The surface covered by the binder is a stretch of beta sheet, with its neighbouring loops, on a cystatin domain-containing protein from Mucoromycota. The binder is an 83-residue helical miniprotein. All structures here are computed, and every change in binding is a prediction rather than a measurement.

Target sequence: MSDAQNNNMGPVRPADDEAKAVFHEVKQAVVDKLKHNDNVHDLHLLDDLKVIDTYKLVEYATEEVAYGINYFGKIEVDDDKYIHVRCHKSNDNQIDFYSILTEGTAIWSREEPLKYFID

Starting binder: SRVFTERILKEIDEATYFLGKRFVRLLERKRETGEVDREELRKLKGLYEEQRAYYEELRRQGLRDERIEEYLRMIEEIIEILQ

Backbone model:
Amino acid sequence: MSDAQNNNMGPVRPADDEAKAVFHEVKQAVVDKLKHNDNVHDLHLLDDLKVIDTYKLVEYATEEVAYGINYFGKIEVDDDKYIHVRCHKSNDNQIDFYSILTEGTAIWSREEPLKYFID
Amino acid sequence: SRVFTERILKEIDEATYFLGKRFVRLLERKRETGEVDREELRKLKGLYEEQRAYYEELRRQGLRDERIEEYLRMIEEIIEILQ
């Protein structure tokens, strides 16, 4: 019964250069958010993330809204470890981080599909 | 509490969040550099004035939700700061 089902997210698409640039711009905000994760299970993974150099957008989707475009991305951060990130590009092309999908964990497997979320 | 009302409020909340980030960033840059980005200031003032007008119209149309009143109070404070 969450608002997650009331959205206009488009189809999931493979990463392209435009989307890669969008998610690259928010990378530091994503890393900062993961460092402040309250989930005890994920705290161990946060230490591992300090030393990884992988941040590879695999696929994404967009939602057009009156104030810009919401971007939802599935990002590989280690072998078979993915995070789902949401950010926003304003109508005057400012890109801002919004959230990371966290439903008990922020770290997902390859099989977890990219879906609309708010978090 | 209709689906239409919650969708409007979700969009308002998200738009407010992103304008807030730009506002904070403007203030931080001013603090760091001693100079105000005048183009961003002008854009932000216009965007907040548009939000105020939209929220006031929703209120006139009968949307009664305490979140609208909170957003309007916050917007008035921000507009005063941006003067």

At the start, binder helix 1 lies across the target's aromatic Y67, H88 and Y98 and reaches its charged R86, D92 and D96, while helix 2 also meets target D92. Each step mutates the parent, meaning the best design so far, and is compared with it.

What happens when F18H puts histidine in the middle of helix 1? Predicted binding is greatly reduced, and the parent stays. Binder F18 rests against target Y67, H88, D96 and Y98, whereas the variant cannot be placed reliably on the target. A smaller, more polar ring probably fills this aromatic patch poorly.

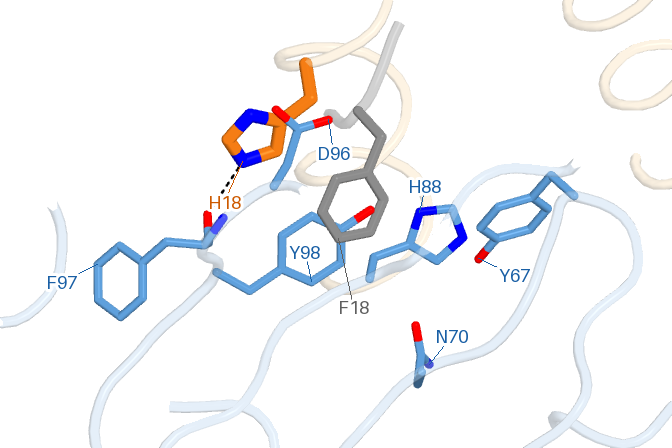
F18H near target Y67, H88, D96 and Y98, with the old side chain gray, the new one orange and target residues blue. Each close-up shows one of several predicted models, with close polar atoms joined by dashes; only those that persist from model to model count as bonds in the text.

How does R7H, near the start of helix 1, fare? Computed binding goes up, and this becomes the parent. The arginine only grazes target N6 and N8, and the histidine grazes N6 alone, so the contacts do not explain the gain.

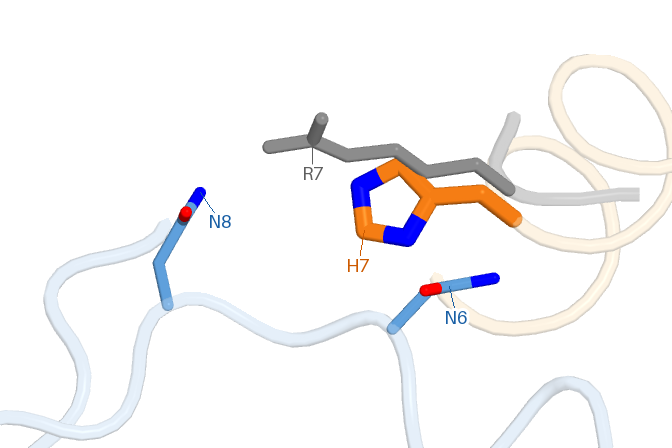
R7H beside target N6 and N8.

What does K43R do in helix 2? The modelled interaction gets weaker, so the mutation is dropped. Both lysine and arginine form a salt bridge with target D92, but binder E40 loses its hydrogen bond to target Q94. In this parent, the bulkier arginine may disturb its neighbours.

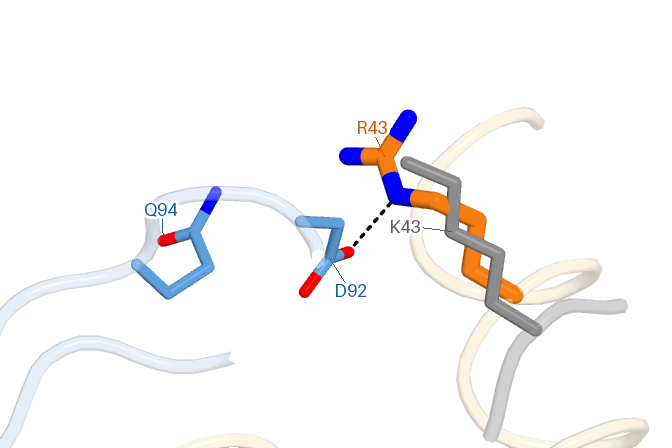
K43R with target D92 and Q94.

What about L47A, one turn further along helix 2? It is predicted to be strongly deleterious and is discarded. The leucine has no stable contact with the target, yet the alanine variant has no dependable docked position. The contacts give no reason, though an indirect effect on helix packing is possible.

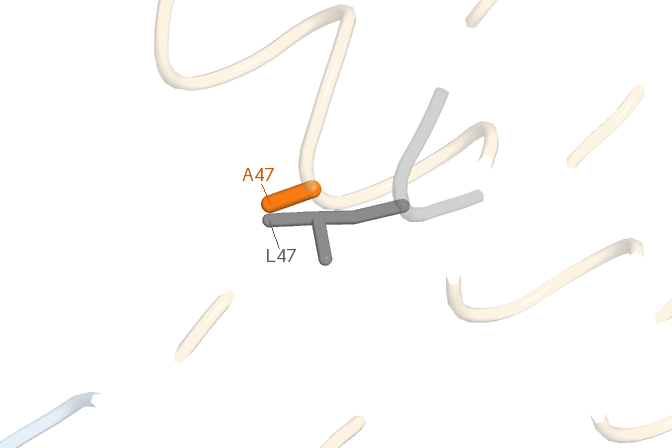
L47A, with no target residue close enough to be drawn.

How do K10R in helix 1 and M74E in helix 3 act together? Predicted binding is improved, and both pass into the parent. Binder K10 pairs with target E63, hydrogen-bonds to Y116 and leans on I118. Arginine keeps the I118 contact and instead hydrogen-bonds to the target backbone at D3 and N6, a role suited to its multiple donor groups. Binder E11 stops packing against target Y67, and position 74 makes no lasting target contact either way. The arginine is the more visible change, but the effects cannot be separated.

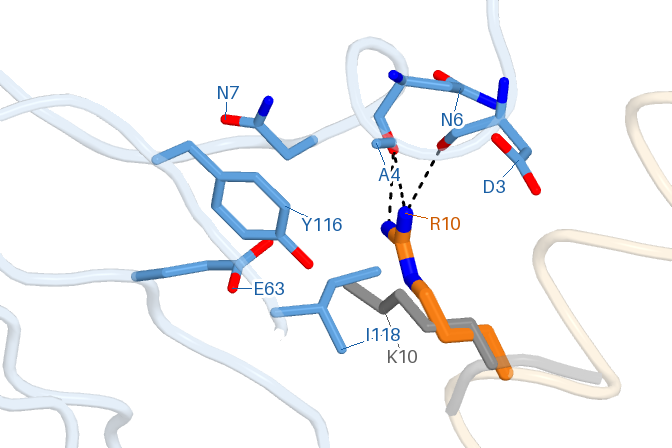
K10R among target D3, N6, E63, Y116 and I118.

What follows from V3T, Y17F, R22S and R25H, all in helix 1? Computed binding goes down sharply, and none is kept. In the parent, V3 brushes target M1, Y17 lies against target Y98, and R22 and R25 form salt bridges with target D92 and D96 while also contacting Q94. No reliable complex emerges for the variant. Removing both arginines beside these acidic residues is a plausible cause, although no mutation is isolated.

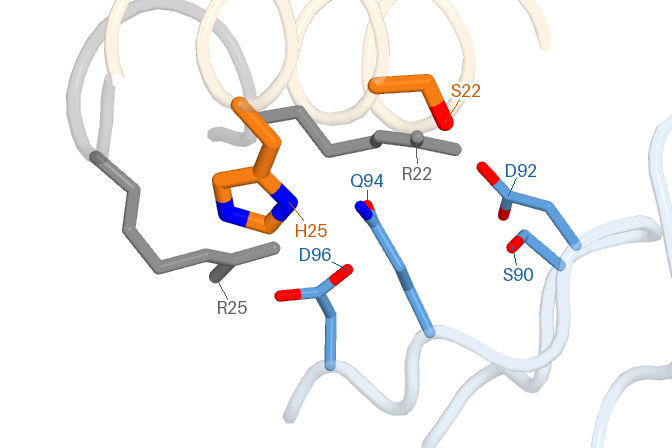
R22S and R25H near target S90, D92, Q94 and D96.

How does the binder respond to E11V in helix 1? The variant is expected to be a weaker binder and is set aside. Glutamate and valine both make only glancing contact with target Y67, but binder R10 loses its hydrogen bonds to the backbone of target D3 and N6. Glutamate may help position this end of the helix, and branched valine is also a poorer helix former.

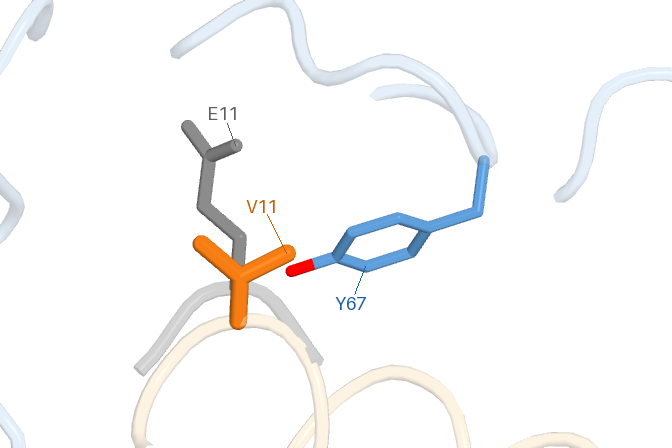
E11V next to target Y67.

What is the effect of R25N, late in helix 1? The modelled interaction gets much weaker, leaving the parent in place. Arginine forms a salt bridge with target D96 and a hydrogen bond with Q94, while asparagine holds on to neither. Binder R22 picks up a bond to Q94, but binder E40 loses its own and K21 comes off D96. The position appears to need reach and positive charge.

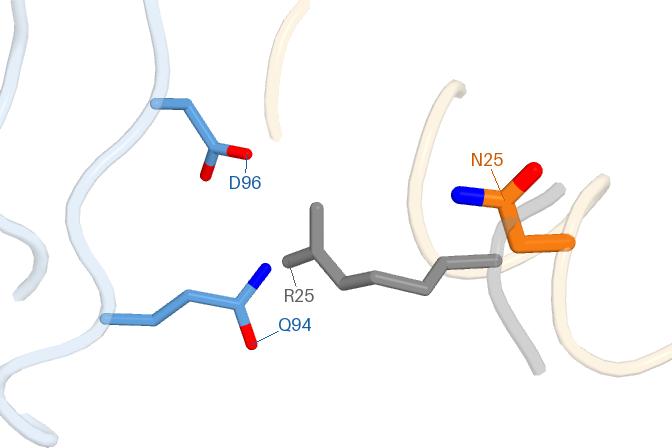
R25N with target Q94 and D96.

What if V3E and H7R in helix 1 are combined with K43R and L47A in helix 2? Computed binding goes up, and all four enter the parent. Where V3 and H7 merely skim the target's N-terminal segment, E3 makes a backbone hydrogen bond to target N6, and R7 bonds to N6 and packs against N6 and N7. R43 keeps the salt bridge to target D92, and A47 lightly touches target Y67.

Binder E11 now rests on target V65 and bonds to the backbone of A66, while binder K21 trades its packing on target D96 and its bond to the F97 backbone for a salt bridge with D96. K43R and L47A each lost alone, and R7H had been a gain, so these positions seem to depend on their surroundings.

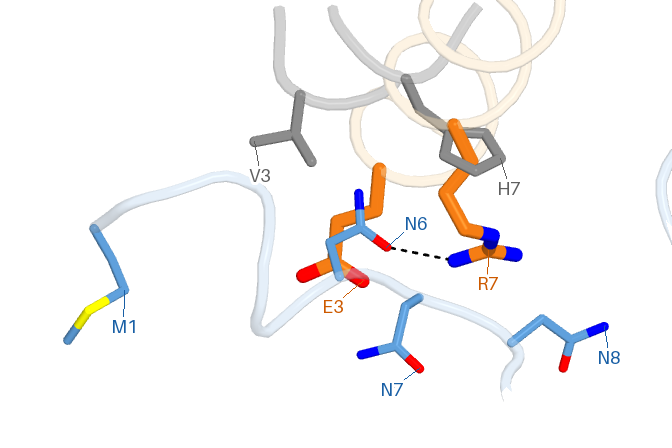
H7R and V3E near target M1, N6, N7 and N8.

How does E11M fare in this parent? Predicted binding is greatly reduced, and glutamate stays. Methionine packs against target V65 and Y67 but gives up the hydrogen bond to the A66 backbone. The links from binder K21 to target D96 and from binder E40 to target Q94 also go. As with valine, a nonpolar side chain seems unable to replace glutamate's help in seating the helix.

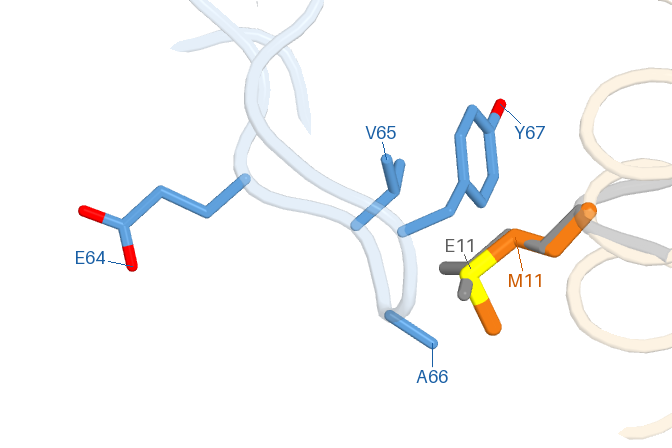
E11M beside target E64, V65, A66 and Y67.

What do R7Y and R10W bring to helix 1? The pair is predicted to be strongly deleterious and is not retained. Both arginines hydrogen-bond to target N6, and R10 also engages target D3, Y116 and I118. With the aromatics, the binding mode becomes uncertain, perhaps because rigid rings cannot reproduce this flexible polar network.

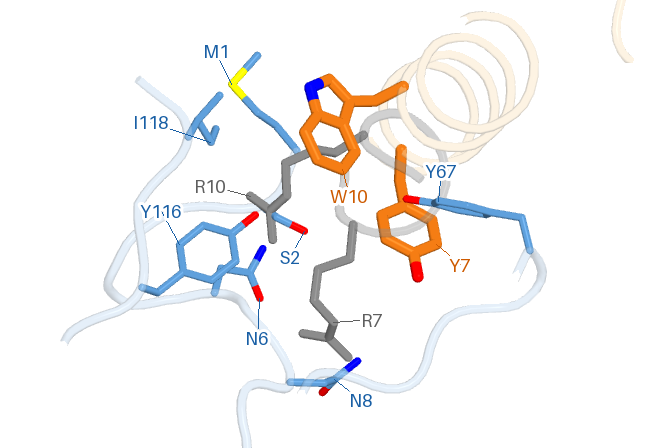
R10W and R7Y near target N6, N8, Y116 and I118.

What comes of R10K, E11H and F18H in helix 1 with Q51R in helix 2? Computed binding goes down steeply, so the parent stands. The set alters R10's hydrogen bonding, E11's hold on the target A66 backbone, F18's aromatic packing and Q51's faint contact with target A66 and Y67. The variant has no credible placement. F18H was damaging alone and may be enough to account for this.

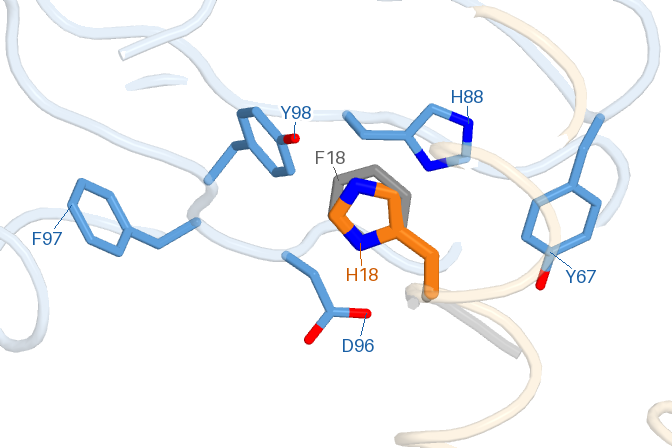
F18H laid onto the earlier design's pose, with target Y67, H88, D96 and Y98.

How does helix 1 take E3Q, R10H, E11K and E14L? The variant is expected to be a much weaker binder and is abandoned. In the parent, E3 and R10 bond to target N6, E11 to the target A66 backbone, and E14 to target N70, with a salt bridge to R86 as well. The variant's position on the target is unresolved. Leucine cannot replace E14's polar bonds and lysine reverses E11's charge, but either is only a possible cause.

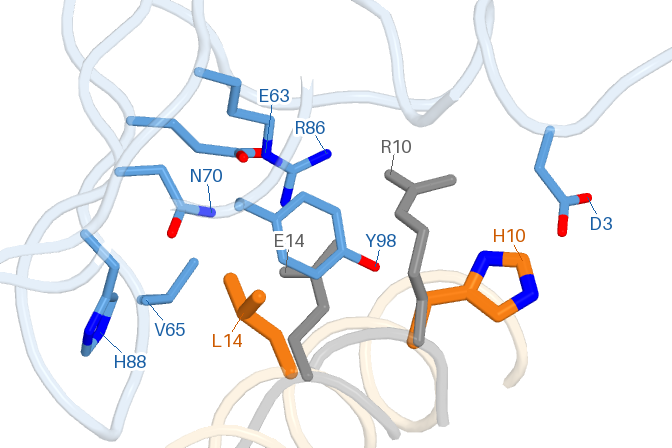
R10H and E14L laid onto the earlier design's pose, near target D3, N70 and R86.

What results from A15L and F18Y in helix 1 plus R43K and E50R in helix 2? The modelled interaction gets far weaker, and all four are dropped. The binder docks differently. L15 packs on target Y67 as alanine did, but Y18 leaves Y67, H88 and D96, lying against target R86, Y98 and I118 and bonding to the I118 backbone. K43 lacks R43's salt bridge to target D92, while R50 pairs with D92 and D96 and rests on Q94, where E50 only brushed N91. Added bulk in helix 1 may force the shift, and the new salt bridges apparently do not compensate.

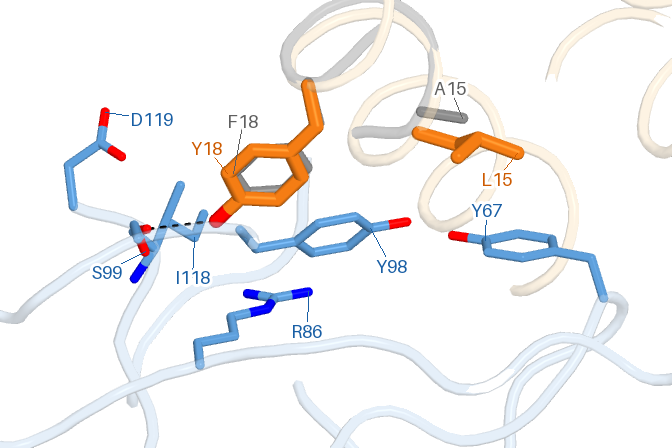
F18Y and A15L, with the old binder laid onto the new pose, near target Y67, R86, Y98 and I118.

What about R7H, R10K, A47L and Q51R together? Predicted binding is reduced by a wide margin, and the parent is kept. The first two replace the arginines bonded to target N6, and the others enlarge helix 2 side chains that just reach target Y67. No trustworthy complex is found. H7, K10 and L47 all served in earlier parents, which suggests that their value depends on context, though Q51R may also be responsible.

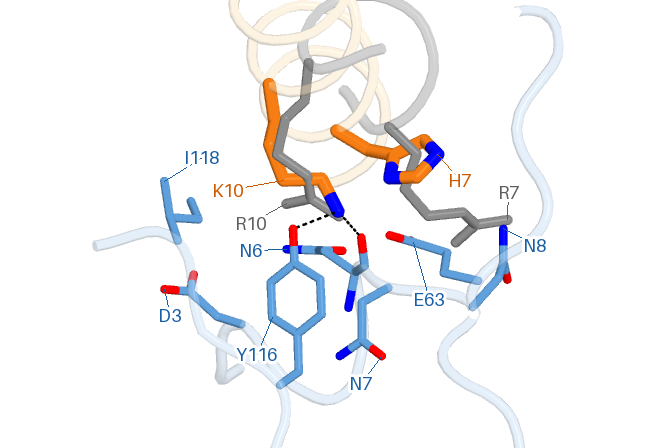
R10K and R7H among target D3, N6, N7, Y116 and I118.

How do R10L and A47V affect the interface? Computed binding goes down a long way, and neither is adopted. Leucine keeps the packing on target I118 but cannot make arginine's hydrogen bonds to target D3, N6 and Y116. V47 loses alanine's light contact with target Y67. Binder E3 and R7 also let go of target N6, with R7 turning to target E63. Despite new contacts from binder E11 and K21, release of the target's N-terminal segment is a likely cost.

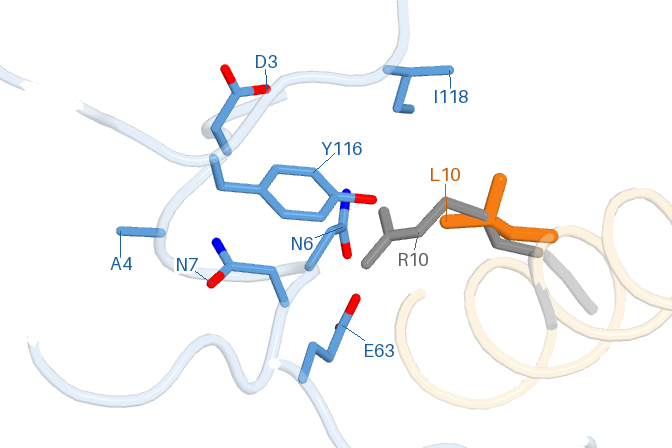
R10L with target D3, N6, E63, Y116 and I118.

What is the outcome of E3R, R10K, F18Y and R25I along helix 1? The set is predicted to be highly deleterious and goes no further. It changes residues bonded to target N6, the ring on the aromatic patch and the salt-bridge partner of target D96, and the variant finds no well-defined docking. Losing R25 fits the earlier result with asparagine, but the other mutations may contribute.

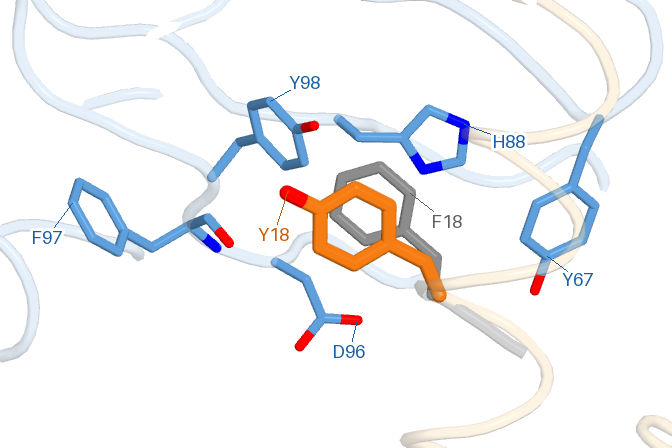
F18Y laid onto the earlier design's pose, with target Y67, H88, D96 and Y98.

What happens with K21I in helix 1, D65H in a loop, and Y71F and I78V in helix 3? The modelled interaction gets stronger, and the variant becomes the parent. Isoleucine packs against target D96 in place of lysine's salt bridge, and the other three positions have no persistent target contact before or after. In helix 2, A47 now packs on target Y67, E50 on target N91, and Q51 bonds to the target A66 backbone. Binder E40 loses its bond to target Q94 but also escapes the like charge of D92. A better seating of helix 2 may explain the gain, with no single mutation taking the credit.

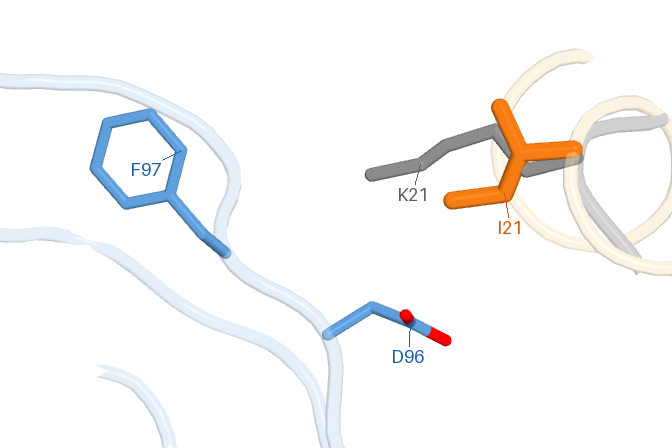
K21I beside target D96 and F97.

How do E6K, R10D and R22K in helix 1 fare with R43S in helix 2? Predicted binding is greatly reduced, so the parent remains. Binder E6 bonds to target N6 but sits near the acidic D3, so lysine could relieve a repulsion. However, R10D reverses the charge of the residue spanning target N6, Y116 and I118, and R22 and R43 are both salt-bridge partners of target D92. The variant cannot be docked with confidence, plausibly because several polar links are disturbed at once.

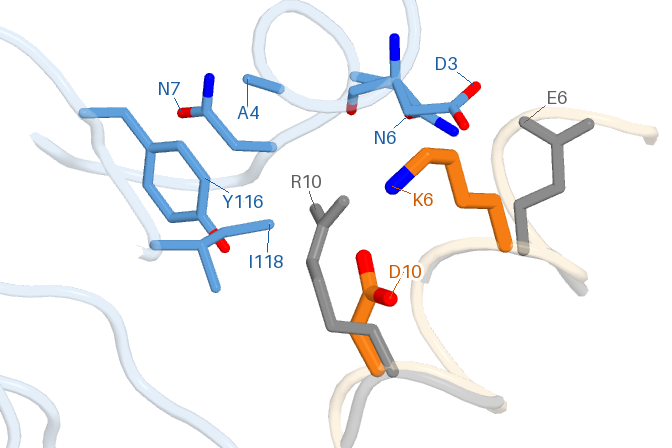
R10D and E6K laid onto the earlier design's pose, near target D3, N6, Y116 and I118.

The best design overall comes from the step that introduces K21I. It carries V3E, K10R, K21I, K43R, L47A, D65H, Y71F, M74E and I78V, has a confidently modelled interface, and is expected to be a much stronger binder than the start.

Final binder: SREFTERILREIDEATYFLGIRFVRLLERKRETGEVDREELRRLKGAYEEQRAYYEELRRQGLRHERIEEFLREIEEVIEILQ

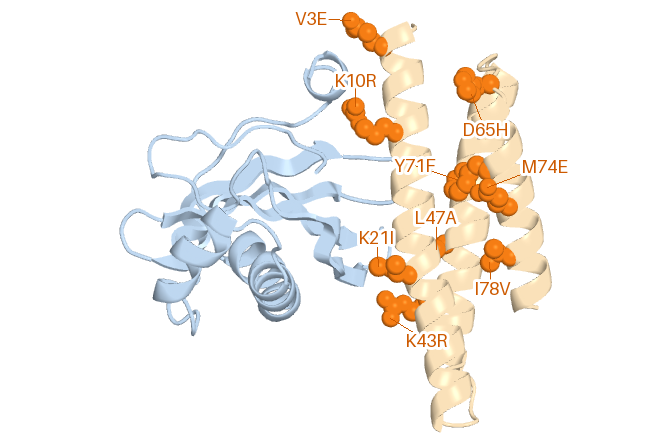
The final complex, with the target pale blue, the binder pale orange and side chains that differ from the start as orange spheres.

For this target, the predictions favor an aromatic centre flanked by long polar side chains. Phenylalanine at binder position 18 suits the patch formed by target Y67, H88 and Y98, with binder A15, Y17 and L19 packed around it. On one side, binder R25 pairs with target D96, and R22 and R43 with target D92. On the other, binder E3, R7 and R10 hold target N6, with R10 also reaching Y116 and I118. Glutamates at binder positions 11 and 14 engage the target's A66 backbone and R86, respectively.

The clearest changes to avoid, since each lowers predicted binding on its own, are histidine at binder position 18, short, neutral asparagine at 25, and nonpolar valine or methionine at 11. Every variant that replaces R10 also loses, though always alongside other mutations. At binder positions 7, 43 and 47, the favored residue appears to depend on the rest of the design, so these are best judged in combination.